Engineer: The target is an ester cyclase from Actinomycetes, with this sequence: MTANKAVVKRFHEAANSGDMAELAKTIDEVVHPDAVIRTPLPIDTTGPEALKQIWAALFAIYPDIHLTVEDVIAEGDKVVTRTTVRGTHRGEFMGVAPTGKPVTYNEMFMFRFTDGRIVETWGVVDVYAQMKQIGVLPA

The starting minibinder is: SEEGYTREELIEQIYLTLIEAMSQGLGKYAYNVYFKAIKEKPLENMTDEELRELLRRIKRAVREEEEEQ

This is the structural model for those sequences.
Amino acid sequence: MTANKAVVKRFHEAANSGDMAELAKTIDEVVHPDAVIRTPLPIDTTGPEALKQIWAALFAIYPDIHLTVEDVIAEGDKVVTRTTVRGTHRGEFMGVAPTGKPVTYNEMFMFRFTDGRIVETWGVVDVYAQMKQIGVLPA
Amino acid sequence: SEEGYTREELIEQIYLTLIEAMSQGLGKYAYNVYFKAIKEKPLENMTDEELRELLRRIKRAVREEEEEQ
């Protein structure tokens, strides 16, 4: 397992702990202060703080969120993950009040590294599957 | 076009436009337009004409963000 793969594994384990303090500590250790975190959310921060705000939002929407890392591929300074995410819709999402419905959706993320720290994340999140499963788009 | 959509189709198109914009990294302006609008009046309380206008504003926001990149 490459060192960069191990960092990505550590991040997912911290996220799966459900403990925001543990995740925030891990983010501070492995994410470069100036990292580019690509997000559609109107976040005015960068780096570790942007990622913390994203995950705080995720924990609010899906308090029981769990990420199963299906594949991890490393090449050069990049690690790519294919992930299955599961949760229960208990917080407001995309303006939709909590429905109590379970969701399962896929993600793929690229993590770019410099000196063992994440300097960029890029990815796709299946928001369409989420919106269908909470009942606001047709099945 | 927006003129031909039923109410249910307008709501669907609002969500689909947001989702597509998010997937392309063009969702920031559209997201802000959407959330400002629903904070003032939830989608279920908008008229069909208000939904049409919201959809147009969201699409414009995506185009504006794309042009700035």

All structures and changes in binding here are computed predictions, not measurements.

What does I19T/K28N do to the binder?

Analyst: It is predicted to diminish binding sharply. In the parent, I19 on the first helix rests against the target's V127, Y128 and M131, while K28 has no lasting contact. The mutant cannot be placed reliably on the target. Threonine is smaller and more polar, so it probably covers that hydrophobic patch poorly, though K28N could contribute.

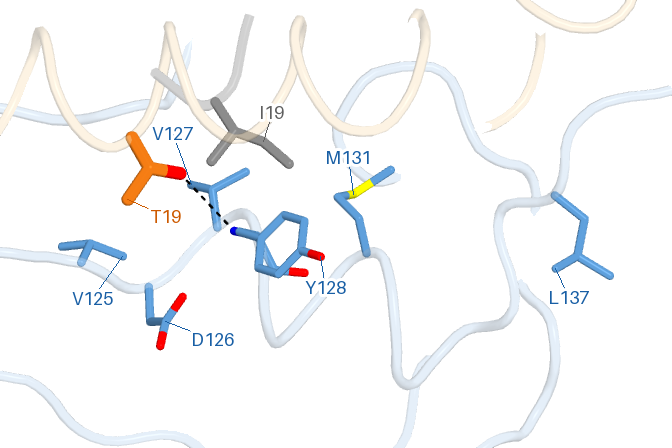
I19T near the target's V127, Y128 and M131, with the old side chain gray, the new one orange and target residues blue. The close-ups each come from a single predicted structure, whose polar contacts are dashed; the description keeps to bonds found in a majority of the models.

Engineer: What about Y15W/I19V?

Analyst: Predicted affinity decreases greatly, and the binding mode becomes uncertain. Y15, one helical turn from I19, normally lies against the target's M131, V136 and L137. Tryptophan may be too bulky there, or valine too short to replace isoleucine.

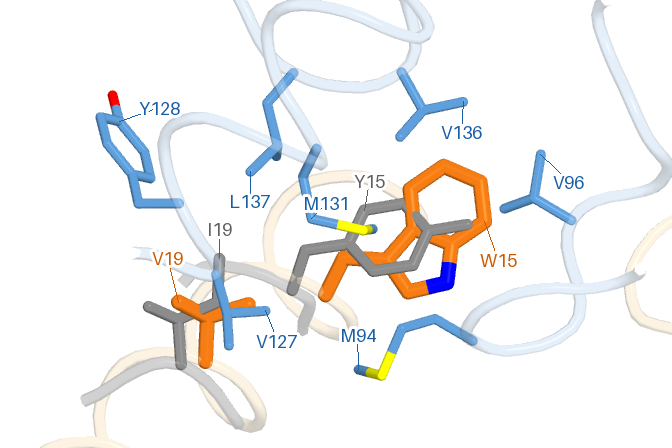
Y15W/I19V with the target's V127, Y128, M131, V136 and L137.

Engineer: And I19F/M22F?

Analyst: This pair is predicted to diminish binding severely. The binder's M22 normally fits among the target's P40, M94 and V127, and the mutant has no dependable placement. Both new residues are hydrophobic, so shape is the likelier problem: rigid rings may not fit where isoleucine and a flexible methionine do.

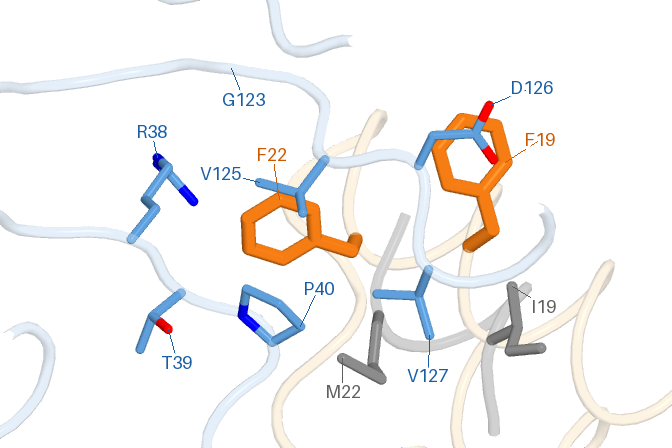
I19F/M22F with target residues including R38, T39, P40, V125 and V127.

Engineer: How does I19N/N32L fare?

Analyst: Predicted affinity decreases steeply, with no clear docking. N32, on the second helix, only grazes the target's P42, whereas I19N would put a polar amide against a hydrophobic patch. Threonine, valine, phenylalanine and asparagine at 19 all appear in poor mutants. That suggests a need for isoleucine's shape and hydrophobicity, although each comes with another mutation.

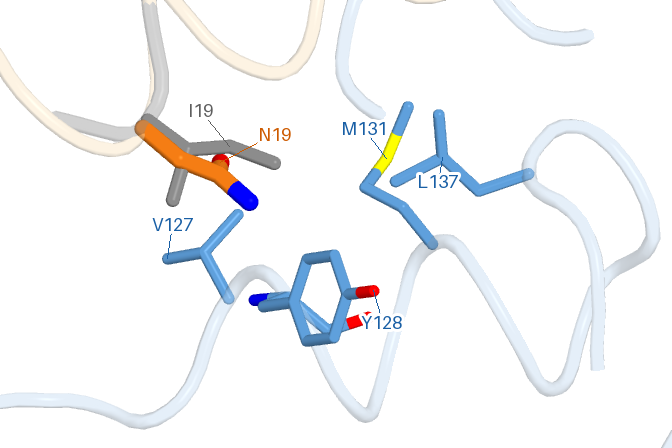
I19N, laid onto the parent's pose, beside the target's V127, Y128, M131 and L137.

Engineer: What happens with N32A/I38F?

Analyst: There is a large decrease in predicted affinity, and the complex is poorly defined. In the parent, N32 just brushes the target's P42 and I38 its G95. Such faint contacts don't explain the loss.

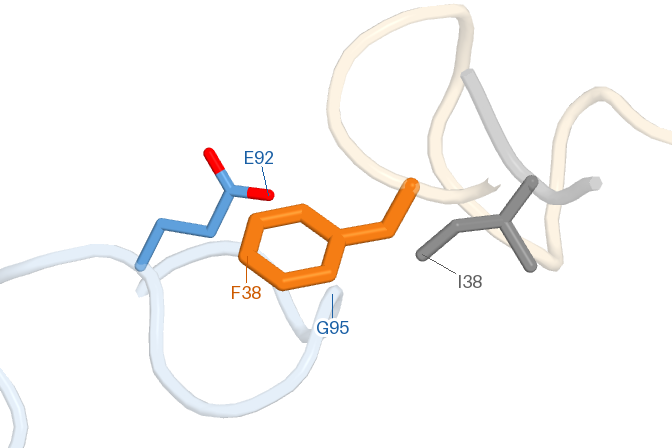
I38F near the target's E92 and G95.

Engineer: And L16W/L18Y?

Analyst: The mutant is predicted to diminish binding heavily, and it has no trustworthy position on the target. The parent's L16 meets the target's Y128 and L137, and its L18 meets M94. Larger aromatic side chains could crowd either site.

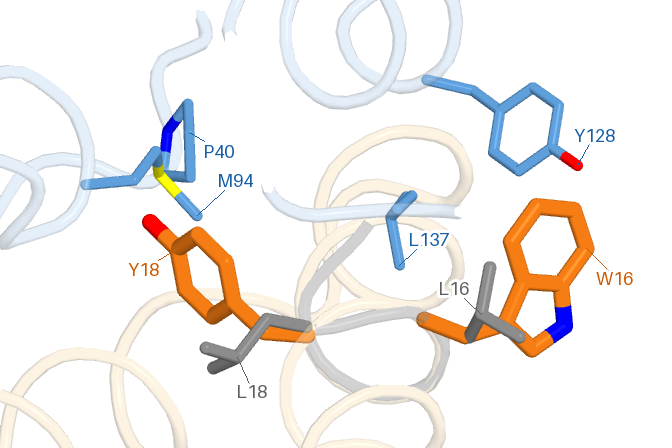
L16W/L18Y, laid onto the parent's pose, with the target's P40, M94, Y128 and L137.

Engineer: What does S23Q/F35M do?

Analyst: It is predicted to boost binding, and it becomes the parent. S23 has no consistent contact, but the longer glutamine reaches a target strand, hydrogen-bonding to the backbone of G123 and V125 and lying against V124. Exposed backbone offers good partners for an amide. M35 keeps phenylalanine's contact with the target's G95 but gives up M94.

Elsewhere, the binder's E12 gains a hydrogen bond to Y128 and its I38 settles against G95, while L16 loses L137 and I19 loses M131. Q23 is a plausible source of the gain, but its effect isn't separated from that of M35.

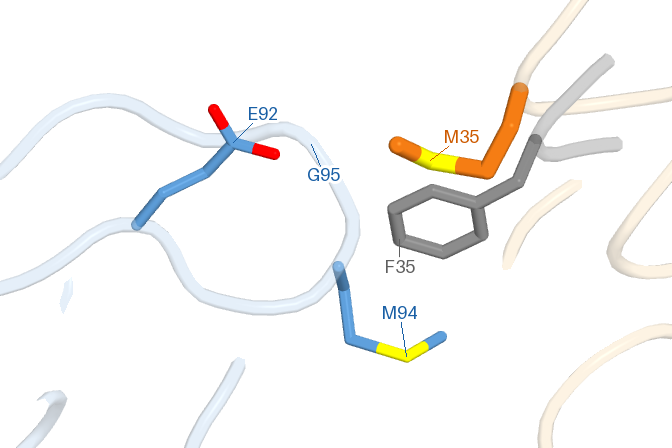
F35M beside the target's E92, M94 and G95.

Engineer: How about L26Q/V33L on that parent?

Analyst: Predicted affinity is essentially unchanged, so the parent stays. Position 26, in the loop between the binder's helices, and position 33, on the second helix, make no sustained target contact before or after.

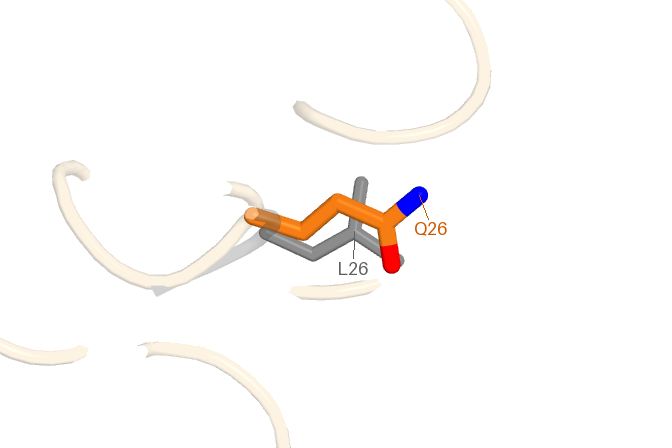
L26Q, with no target residue close enough to be drawn.

Engineer: And M22V/Y31T?

Analyst: Predicted affinity decreases drastically, leaving the docking unresolved. The parent's M22 touches the target's P40 and M94, and its Y31 touches P42 and M94. Short, branched replacements probably cannot span those loops, and they are also less suited to helices.

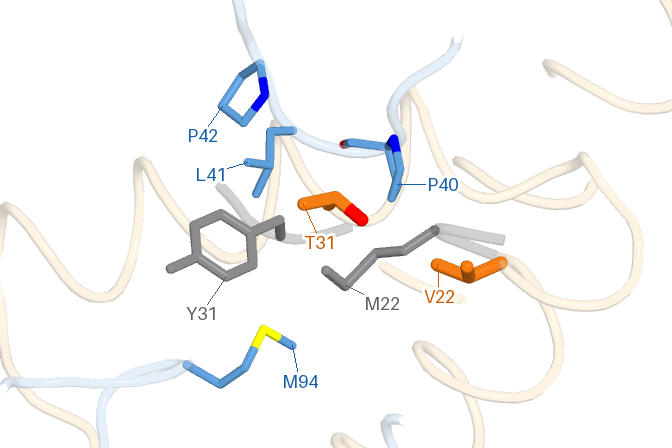
M22V/Y31T with the target's P40, L41, P42 and M94.

Engineer: What about L18E/K28E?

Analyst: This is predicted to diminish binding greatly. L18 sits against the target's M94, which glutamate hardly reaches. In this parent K28 forms a salt bridge with the target's D44, and that disappears when its charge is reversed. The binder's Q23 also loses its hydrogen bond to G123. Both the lost hydrophobic contact and the lost charge pair could matter.

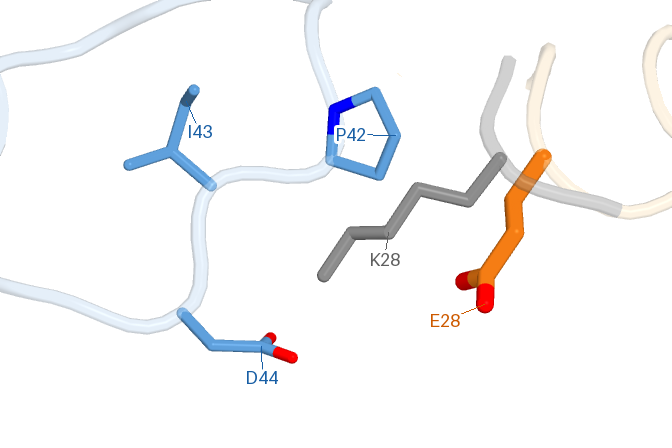
K28E near the target's P42, I43 and D44.

Engineer: What comes of Q24V/E40V?

Analyst: Predicted affinity stays about level, and neither mutation is kept. These binder positions have no regular contact with the target, with either the old side chains or the new valines.

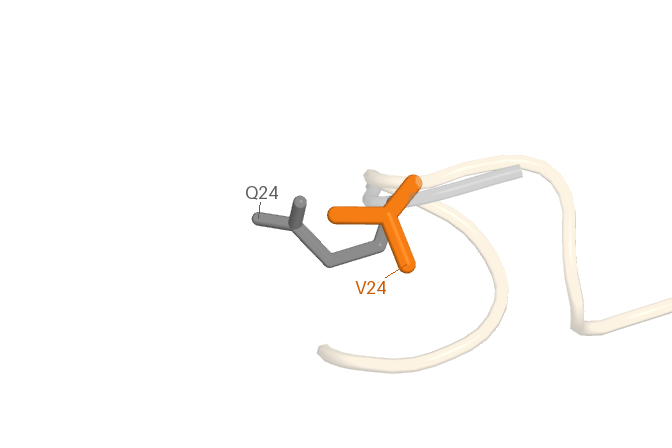
Q24V, with no target residue near enough to show.

Engineer: And L16M/I38L?

Analyst: There is no appreciable change in predicted affinity. M16 meets the target's Y128 as leucine does, and L38 meets G95 as isoleucine does. Both sites seem to accept a hydrophobic side chain of similar size. The parent is retained.

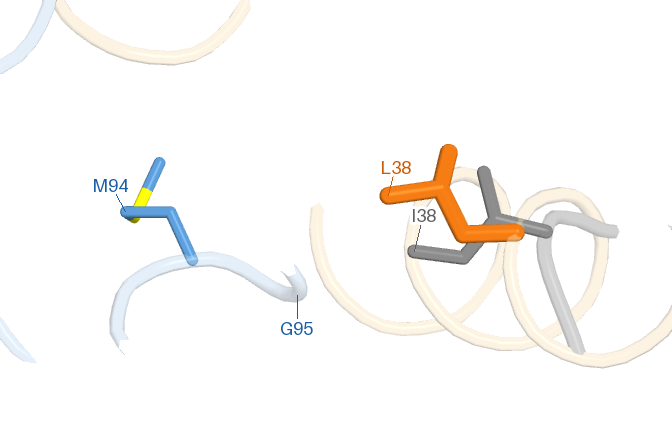
I38L next to the target's M94 and G95.

Engineer: How does Q23A/I38Y compare?

Analyst: It is predicted to diminish binding. Alanine gives up Q23's hydrogen bonds to the target's G123 and V125 and its contact with V124. Y38 keeps G95 and adds V96, the binder's M35 reaches M94, and its K39 forms a salt bridge with E92, yet the design still falls behind. That supports a role for Q23, although an aromatic at 38 may carry its own cost, since I38F also appears in a poor mutant.

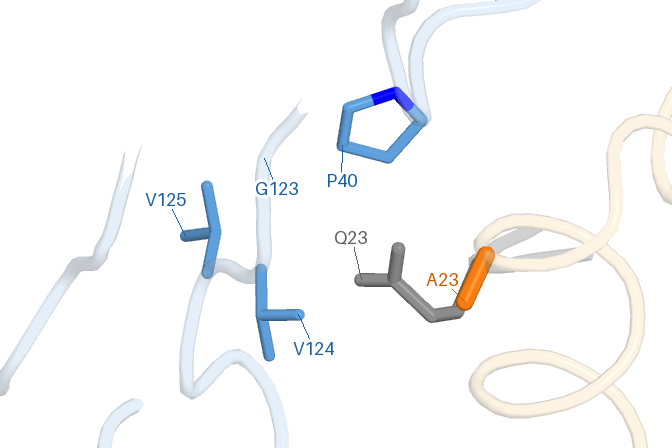
Q23A with the target's P40, G123, V124 and V125.

Engineer: What does M22K/Y34S do?

Analyst: Predicted affinity decreases sharply, and no reliable complex emerges. Lysine would bring a charge to M22's hydrophobic site by the target's P40 and M94. The binder's Y34 both leans on M94 and hydrogen-bonds to its backbone, and serine is probably too short for either job.

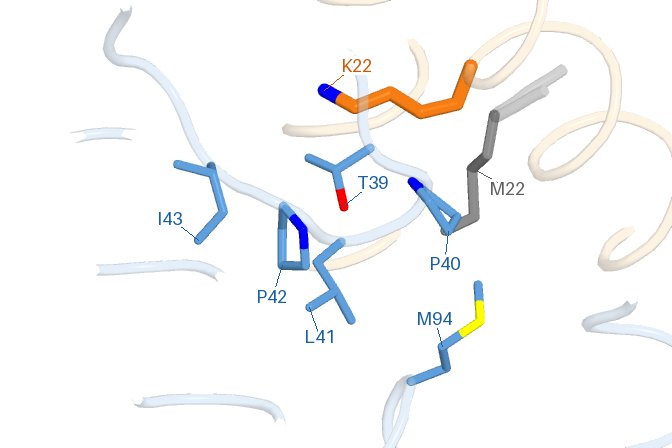
M22K among target residues including T39, P40, L41, P42 and M94.

Engineer: And A21P/Q24V?

Analyst: Predicted affinity increases, making this the new parent. Position 21 has no steady target contact as either alanine or proline, while V24 now lightly touches the target's W122, G123 and V124. The binder's L16 regains L137, I19 regains M131 and M22 regains V127. Meanwhile E12 loses its hydrogen bond to Y128 and its contact with L137, and Q23 loses its bond to G123.

Q24V makes no evident difference alongside E40V, which hints that proline matters, alone or with valine. Proline often bends a helix and may reseat this one, but that is an inference.

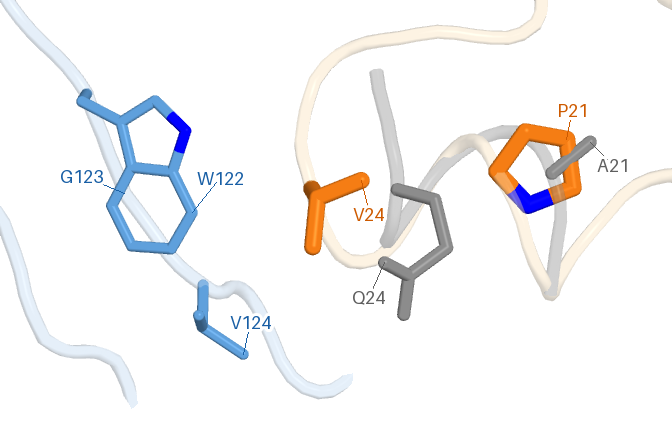
A21P/Q24V, with the old binder laid onto the new pose, near the target's W122, G123 and V124.

Engineer: What about E12M/L26M?

Analyst: Predicted affinity holds roughly steady, so the parent stands. M12 lies against the target's P138 just as glutamate does, and position 26 skims P40 either way. The charge at 12 seems dispensable.

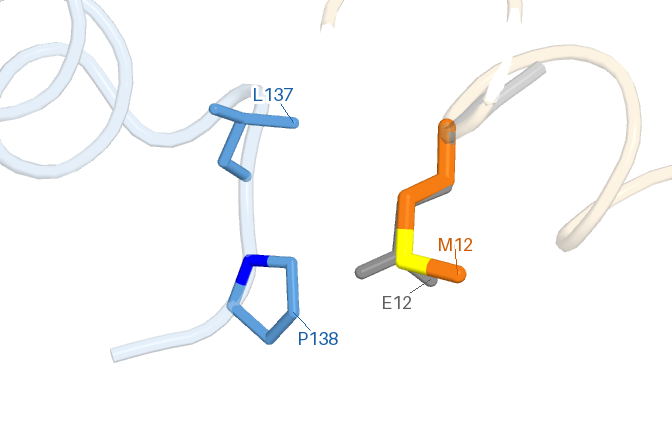
E12M beside the target's L137 and P138.

Engineer: And L18W/G27V?

Analyst: The pair is predicted to diminish binding severely, with the binder's placement left in doubt. Tryptophan may overfill L18's site against the target's M94. G27 only brushes the target's P40, but glycine allows loop conformations that valine resists, so either mutation could be responsible.

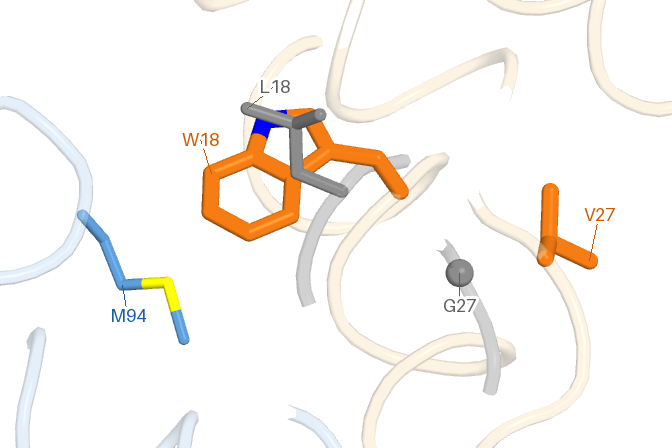
L18W/G27V with the target's M94.

Engineer: How does E12N/L26I fare?

Analyst: Predicted affinity is much the same, and the mutations are not carried forward. N12 keeps the target's P138 and adds L137, I26 grazes T39 as well as P40, and the binder's Q23 gains contact with V125. These additions bring no clear predicted benefit.

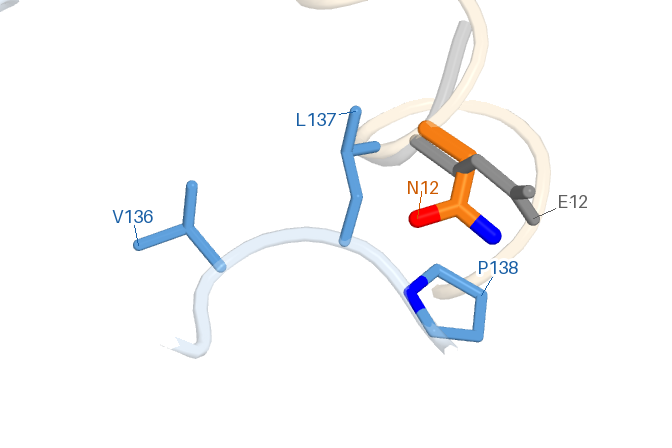
E12N near the target's V136, L137 and P138.

Engineer: Which design is best overall?

Analyst: The one carrying A21P/S23Q/Q24V/F35M. Its predicted affinity is far higher than the starting design's, and its interface is modelled with confidence. Its sequence is: SEEGYTREELIEQIYLTLIEPMQVGLGKYAYNVYMKAIKEKPLENMTDEELRELLRRIKRAVREEEEEQ

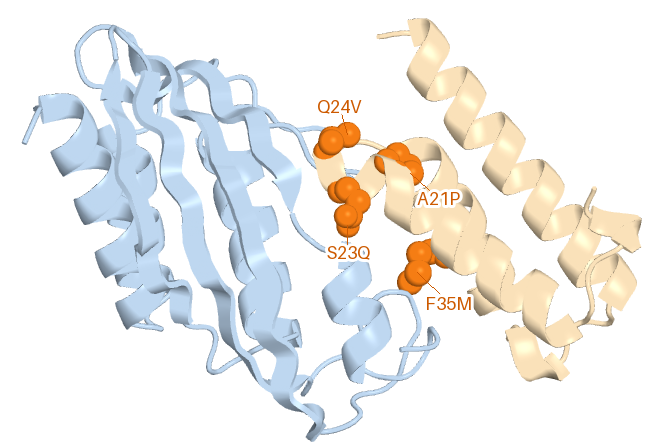
The whole final complex, with the target pale blue, the binder pale orange and side chains that differ from the start as orange spheres.

Engineer: So what does this target want from a binder?

Analyst: The predictions favor a closely fitted hydrophobic face on the first helix. Y15 covers the target's M131, V136 and L137, and a leucine or methionine at 16 meets Y128. Isoleucine at 19 fits against V127, Y128 and M131, and methionine at 22 spans P40, M94 and V127. The target's M94 is also enclosed by the binder's L18, Y31, Y34 and M35, with Y34 bonding to its backbone and Y31 extending to L41 and P42.

They also favor hydrogen bonds to the target's backbone. In the final model, Q23 bonds through its side chain to the backbone of V127 and Y128, and through its own backbone to V125. The binder's G25 pairs with the backbone of T39, and its K28 rests against P40. P21 with V24 accompanies fuller hydrophobic contact along the first helix, while positions 12, 26, 33 and 40 tolerate the substitutions tried.

The predictions argue against bulky replacements at 15, 16, 18, 19 and 22, aromatics at 38, shorter side chains at 19, 22, 23, 31 and 34, and polar or charged residues in the hydrophobic face. Because the mutations come in pairs, the case against any single one remains tentative.